The target was the bacterial endoribonuclease YbeY.

Target sequence: MNVFLSDEQDRPVDAVSLRNFAVRVLEEEGYAADTELAVVLVGAKQMTDYNERFMDRKGPTDVLAFPIEDLVAGSAPRRLRDEPPVALGDVFLCPEEIEARARAEGFVYDDFLHLLLAHGILHLLGYDHDDDTTADAMEKREDELLALIGRSLG

Starting minibinder sequence: GLKEPKQFKFVSEGEDPVEIIVNIYPIEKKGEPMYVVVIIVNSNEGVRVELYLLDDEEVEEFIKFLEAQ

Backbone model:
Amino acid sequence: MNVFLSDEQDRPVDAVSLRNFAVRVLEEEGYAADTELAVVLVGAKQMTDYNERFMDRKGPTDVLAFPIEDLVAGSAPRRLRDEPPVALGDVFLCPEEIEARARAEGFVYDDFLHLLLAHGILHLLGYDHDDDTTADAMEKREDELLALIGRSLG
Amino acid sequence: GLKEPKQFKFVSEGEDPVEIIVNIYPIEKKGEPMYVVVIIVNSNEGVRVELYLLDDEEVEEFIKFLEAQ
Repeated sequence: MNVFLSDEQDRPVDAVSLRNFAVRVLEEEGYAADTELAVVLVGAKQMTDYNERFMDRKGPTDVLAFPIEDLVAGSAPRRLRDEPPVALGDVFLCPEEIEARARAEGFVYDDFLHLLLAHGILHLLGYDHDDDTTADAMEKREDELLALIGRSLG
Repeated sequence: GLKEPKQFKFVSEGEDPVEIIVNIYPIEKKGEPMYVVVIIVNSNEGVRVELYLLDDEEVEEFIKFLEAQ
């Protein structure tokens, strides 16, 4: 897995754990070993600027995801011989906002940060939460993935 | 304009190679086509990322530049 992680903010983050978890998520979802993903950790000011300039809506600014591929949840694409690696897109996380929300909800910050990384990746893989069924399925998958590394929200 | 995301990759030669990845994402902002451009610079010093918001004309010129490399 080619996970490019950039930490462009000041809050403490276990970047090795996050990168390893991103690799683990892609493996568990059945993606090839040369699959590409970028993860960028940004400050609250920068994330607010991105959300205002790019997204044109109000809402949480803890995670942004930009998919390159139009993928289907639970159905990793088969690659033909000589095809380039699948590039999934970019996931942006804001540790400051994630910590504030973890505190408000009573979650452990590092567990919640890992969960939101999985959440962003699953969006790139074609998961959504447009109705109760898909939302429940996505939340269940996030919890399962988080459990693989001995973490949970609780 | 661009209807689907597009990626370009470049690698410099030498003892300290630099990989540059450019991801271009079409978005719609107030009914106008706009583009989020994510530039990832991967080097022996780590990964650095820059983001830009471009309009149709700017992204066309940028893509022409990238294709010429």

All structures and binding effects described here were computed, and experiments might show otherwise.

## Variant 1

K9L+N42I left predicted affinity essentially unchanged, and the starting sequence remained the working design. In binder strand 1, Leu9 gave up the lysine's salt bridge to target Glu36. In strand 3, Ile42 rested against target Phe4 as the asparagine had. Unless the substitutions offset each other, that salt bridge contributed little.

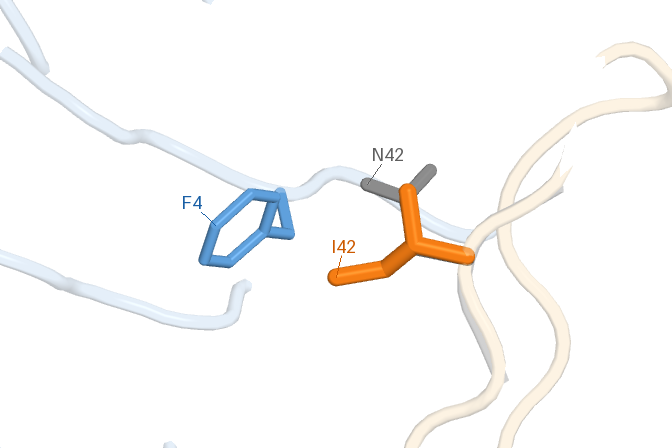
N42I beside target Phe4, with the old side chain in gray, the new one in orange and the target in blue. Only one of the repeated predictions is pictured each time, with dashes for its possible hydrogen bonds; only those that persist from model to model count as bonds in the text.

## Variant 2

K29N+V49R was predicted to bind far worse, and no reliable complex was obtained. Binder Lys29 in strand 2 had hydrogen-bonded to the backbone of target Glu52 and Arg53, while Val49 in strand 4 had lain against target Val40. Asparagine may have been too short for the first role, and arginine too large and polar for the second.

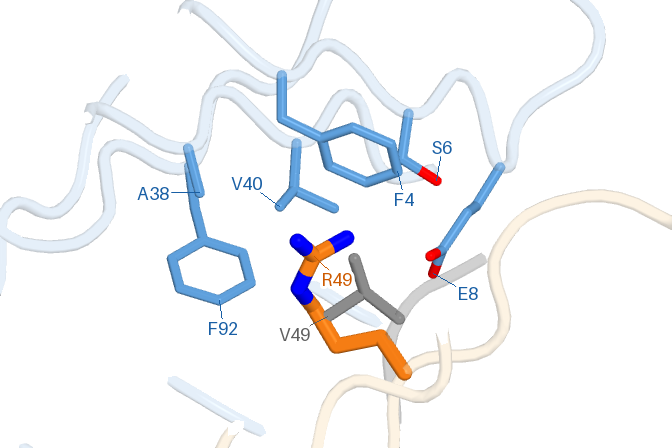
V49R with target Ser6, Glu8, Val40 and nearby residues.

## Variant 3

Predicted affinity decreased with E19W+L51Y+L53W. In binder strand 4, Tyr51 kept the leucine's contacts with target Tyr50 and Phe92 but exchanged Phe54 for Gln46. Binder Trp53 extended beyond target Phe54 to Tyr50 and Arg53, while Trp19 in strand 2 found no lasting partner. The larger rings may have fitted this aromatic patch less well than the leucines.

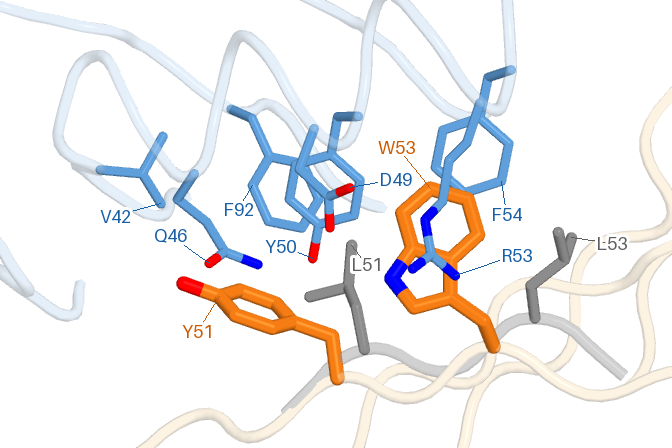
L51Y+L53W among target residues including Gln46, Tyr50, Arg53, Phe54 and Phe92.

## Variant 4

I27V+K29L+V49I gave a poorer predicted binder. The shorter Val27 in binder strand 2 scarcely reached target Phe54, and Leu29 replaced the lysine's hydrogen bonds with packing along target Arg53 to Asp56. Binder Ile49 still met target Val40 but lost the backbone hydrogen bond to Glu8. Any of these losses could have contributed.

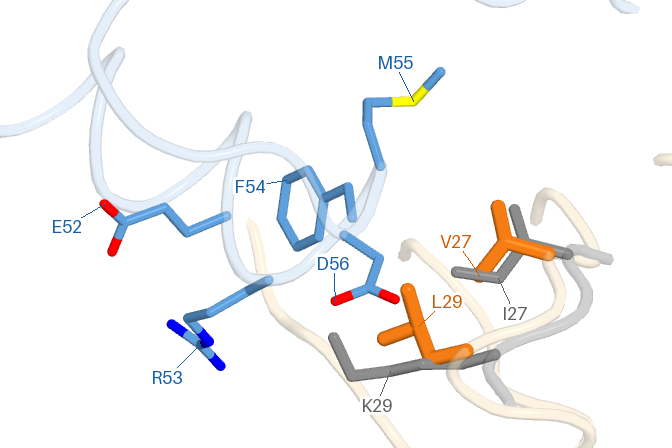
I27V+K29L beside target Glu52 through Asp56.

## Variant 5

V49T+L51P was favored by the calculation and became the working design. Binder Thr49 preserved the valine's contacts with target Val40 and Glu8 and added a hydrogen bond to Ser6. Binder Pro51 retained the contacts with target Tyr50, Phe54 and Phe92. Threonine offers a hydroxyl on a valine-like frame, and proline often sits well against aromatic rings, so either could have helped.

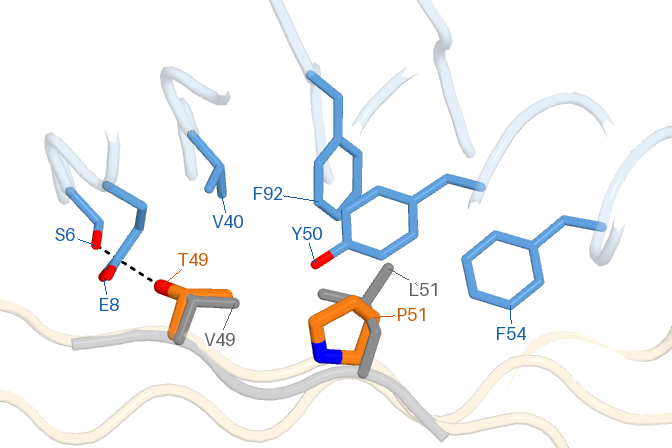
V49T+L51P with target Ser6, Glu8, Val40, Tyr50, Phe54 and Phe92.

## Variant 6

The predicted effect of N23Q+V36D was strongly negative, and the binder could not be placed with confidence. Its Asn23 in strand 2 had touched target Ile68 and hydrogen-bonded to Asp90, while its Val36 in strand 3 had met target Phe54. A longer amide may have misaligned the bond, and burying a carboxylate against phenylalanine was probably costly.

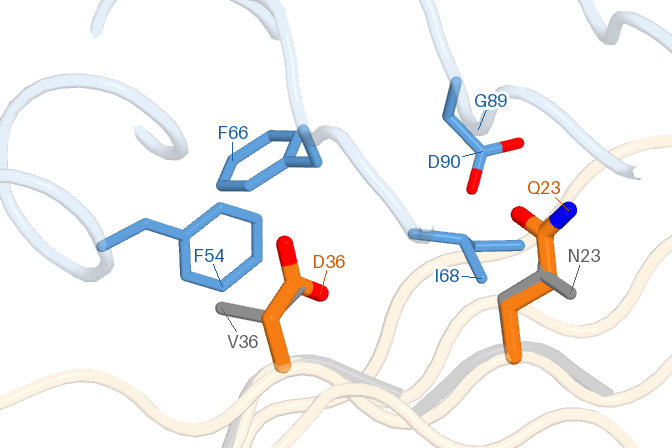
N23Q+V36D laid onto the working design's pose, near target Phe54, Phe66, Ile68 and Asp90.

## Variant 7

V38F alone sharply decreased predicted affinity. Binder Val38 in strand 3 had fitted against target Asp90 and Phe92, whereas the phenylalanine left Asp90 and reached Phe54 and Phe66. Binder Asn23, Val47 and Pro51 also lost contact with target Ile68, Leu5 and Phe92, respectively. Such scattered losses suggested that the ring wedged the surfaces apart.

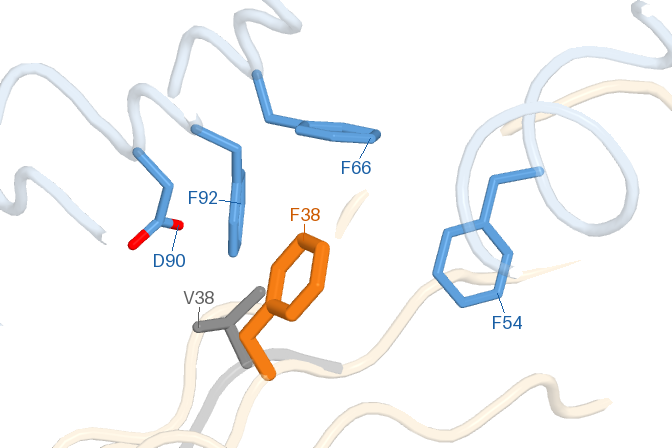
V38F with target Phe54, Phe66, Asp90 and Phe92.

## Variant 8

P5I+K29Y+N42F was a much poorer predicted binder, with no well-defined bound position. Binder Pro5, in a loop, had contacted target Ile68, and binder Asn42 had contacted target Phe4. Replacing binder Lys29 removed the amine that bonded to the backbone of target Glu52 and Arg53 and paired with Asp56. That plausible cost could not be separated from the other substitutions.

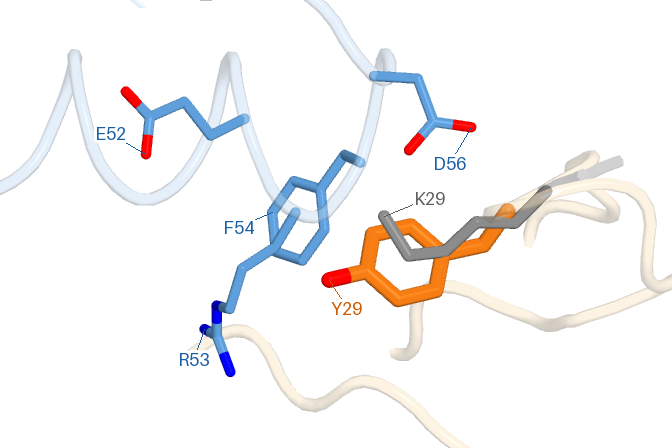
K29Y superimposed on the working design's pose, beside target Glu52, Arg53, Phe54 and Asp56.

## Variant 9

The calculation strongly disfavored V36L+V47N. Binder Leu36 kept its contact with target Phe54 and added Phe66. In strand 4, Asn47 gained a hydrogen bond to the backbone of target Leu5 but lost the valine's contact with Phe4. Reduced nonpolar cover on that ring, or crowding by the larger Leu36, may have outweighed the gains.

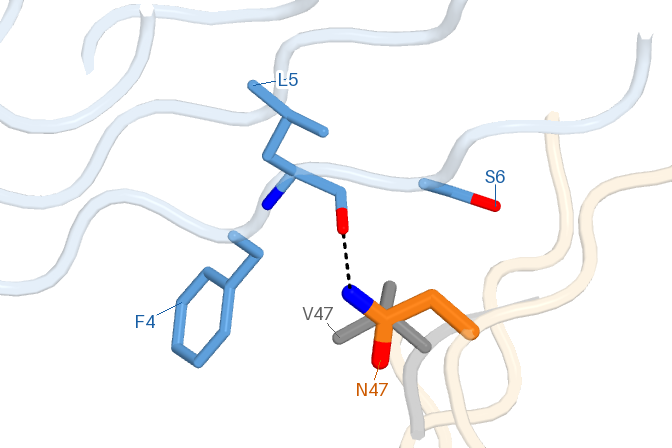
V47N alongside target Phe4, Leu5 and Ser6.

## Variant 10

With N23G+V47L, predicted affinity decreased greatly and the binding geometry became uncertain. Glycine removed the binder side chain that had engaged target Ile68 and Asp90, and may have loosened strand 2. Binder Leu47 remained nonpolar, but its different branching might have fitted poorly where valine had lain along target Phe4 to Ser6.

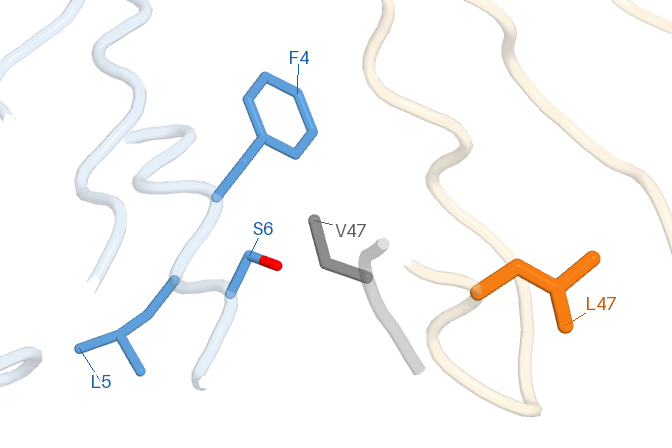
V47L laid onto the working design's pose, with target Phe4, Leu5 and Ser6.

## Variant 11

P5K+Q7S was predicted to bind about equally well and was not retained. Binder Lys5 stayed against target Ile68, adding a salt bridge to Asp70 and a hydrogen bond to the Pro67 backbone. Ser7 in binder strand 1 also settled against target Ile68. The extra contacts brought no evident benefit, perhaps because water competes for such polar groups.

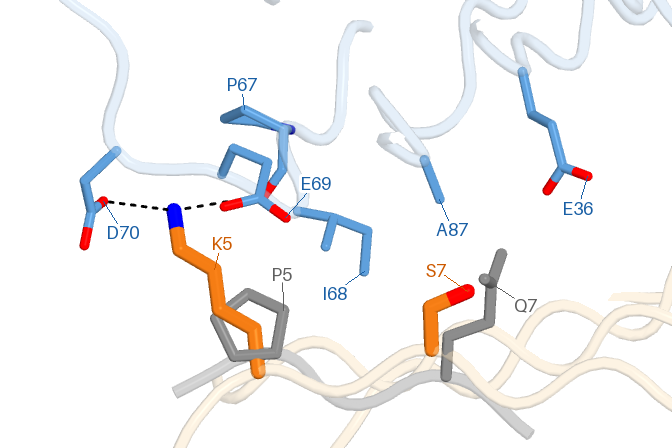
P5K+Q7S near target Glu36, Pro67, Ile68, Asp70 and Ala87.

## Variant 12

Q7W+Y25F+V47Y had a large negative predicted effect and yielded no dependable complex. Tyr25 in binder strand 2 had nestled against target Phe66 to Ile68, hydrogen-bonding to Asp90 and the Phe66 backbone. Phenylalanine lacks the hydroxyl for such bonds, although the bulky rings at binder positions 7 and 47 could also have been responsible.

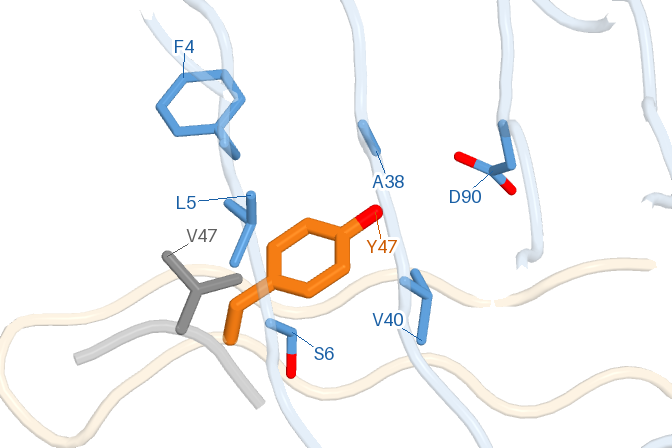
V47Y with target Phe4, Leu5, Ser6 and surrounding residues.

## Variant 13

E28Y+I40Y was predicted to bind much worse. Binder position 28 had no stable target contact before or after. In strand 3, Ile40 had only grazed the target, whereas Tyr40 pressed against target Phe4, Ala38 and Asp90 and hydrogen-bonded to the last. Binder Ile21, Asn23 and Val38 lost packing contacts, and binder Glu50 came near the like-charged target Glu8. Despite some new contacts, the added bulk appeared to disturb the fit.

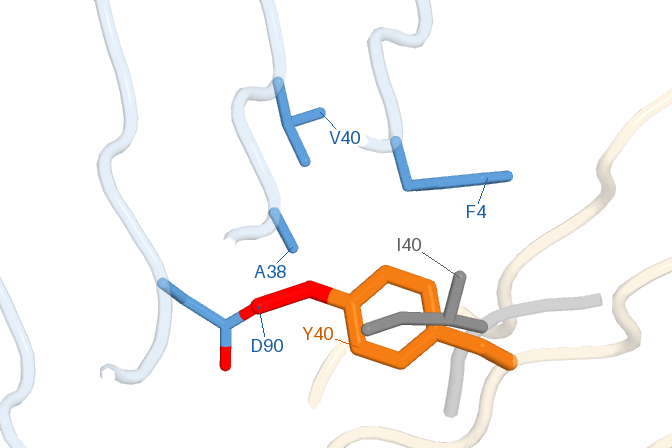
I40Y with target Phe4, Ala38, Val40 and Asp90.

## Variant 14

Q7R increased predicted affinity and was carried forward. Binder Gln7 had only brushed target Glu36, Ile68 and Ala87, while arginine formed a salt bridge with Glu36 and lay against Ala87. Its reach and positive charge probably explained the gain. Elsewhere, binder Glu19 met target Phe4, and binder Val47 lost its backbone hydrogen bond to target Ser6.

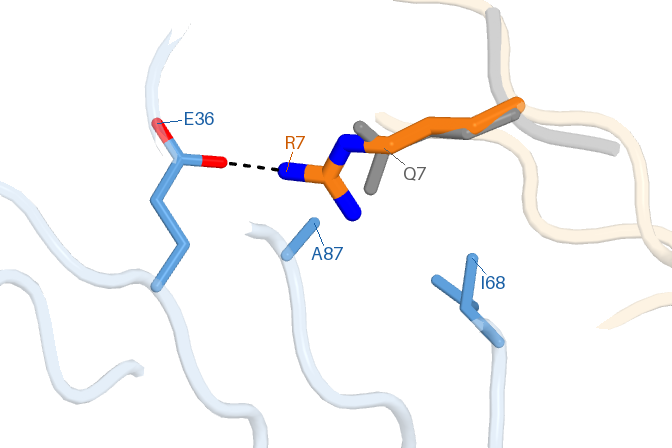
Q7R beside target Glu36, Ile68 and Ala87.

## Variant 15

S12Y+I40T+N42D was a better predicted binder and became the working design. Local contacts did not explain this: binder Tyr12 had no steady partner, Thr40 remained marginal, and Asp42 met target Phe4 as before. However, binder Val47 and Thr49 both gained backbone hydrogen bonds to target Ser6, in place of the threonine's side-chain bond. Strand pairing may therefore have improved indirectly.

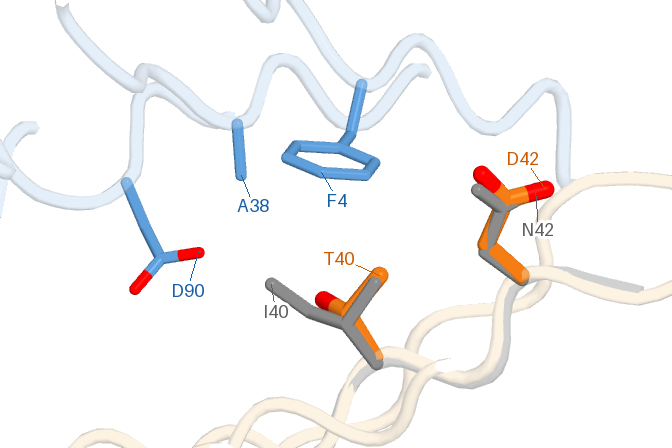
I40T+N42D with target Phe4, Ala38 and Asp90.

## Variant 16

T40K+V47D was heavily disfavored by the calculation. Binder Lys40 formed a salt bridge with target Asp90 and contacted Phe4 and Ala38, but binder Glu19 and Ile21 lost contact with that phenylalanine. Binder Asp47 kept the backbone bond to target Ser6 while exchanging Leu5 for Phe4. Placing charges around this nonpolar ring may have cost more than the salt bridge returned.

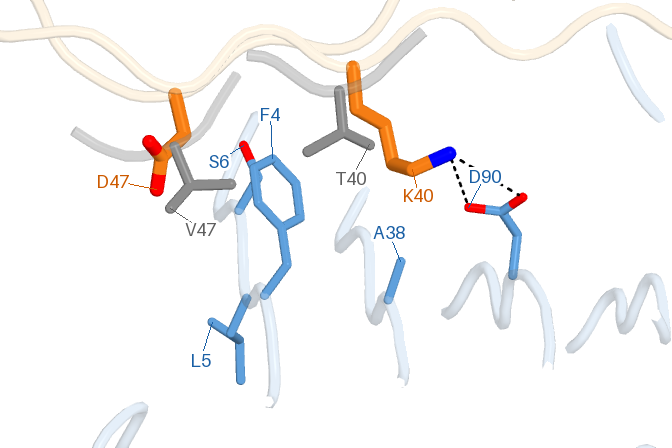
T40K+V47D among target Phe4, Leu5, Ser6, Ala38 and Asp90.

## Variant 17

E4R+V11K+T49V decreased predicted affinity. Binder Arg4, in a loop, only skimmed target Asp70, and Lys11 in strand 1 made no persistent contact. Binder Val49 retained its contacts with target Glu8 and Val40 but lost the backbone bond to Ser6, and binder Glu19 left target Phe4. This was consistent with a preference for threonine at position 49, without isolating it.

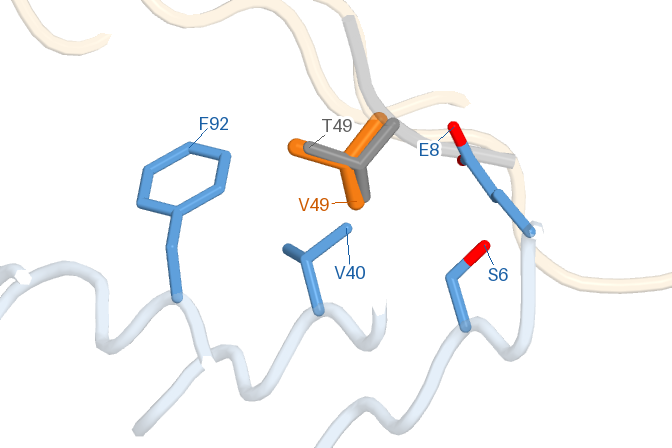
T49V with target Ser6, Glu8, Val40 and Phe92.

## Final design and predicted preferences

The best design was variant 15, which carried Q7R+S12Y+I40T+N42D+V49T+L51P relative to the start. It was predicted to bind far better than the starting design, with a confidently modelled interface.

Final sequence: GLKEPKRFKFVYEGEDPVEIIVNIYPIEKKGEPMYVVVITVDSNEGVRTEPYLLDDEEVEEFIKFLEAQ

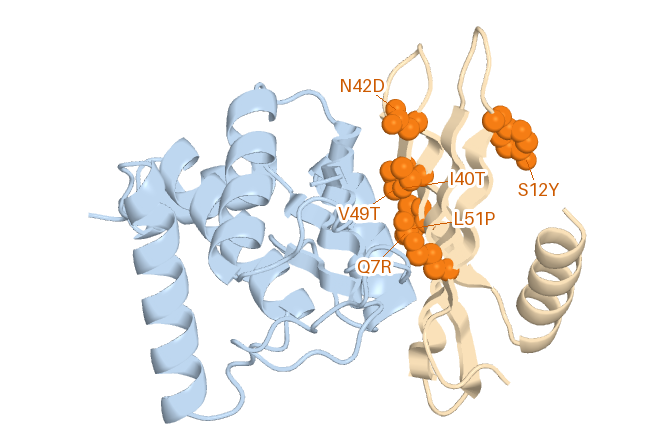
The final complex, with the target in pale blue, the binder in pale orange and side chains that differ from the start as orange spheres.

The predictions favored a binder whose strand 4 paired with target Ser6 and Glu8 through small β-branched residues, Val47 and Thr49. Compact nonpolar side chains at binder positions 27, 36, 38, 51 and 53 covered the aromatic patch of target Tyr50, Phe54, Phe66 and Phe92, while binder Ile21 lay against target Phe4. The favored polar contacts ran from binder Asn23 and Tyr25 to target Asp90, from binder Lys29 to target Asp56 and the adjacent helix backbone, and from binder Arg7 to target Glu36. Only the arginine's benefit was shown in isolation.

The calculations argued against aromatic bulk at binder position 38, and probably at 40, and against acidic residues at 36 and 47. Every variant that replaced binder Asn23, Tyr25, Lys29 or Val47 was also disfavored, although each carried other substitutions. Overall, the predictions favored close-fitting side chains and intact strand pairing over larger residues that gained contacts at their neighbors' expense.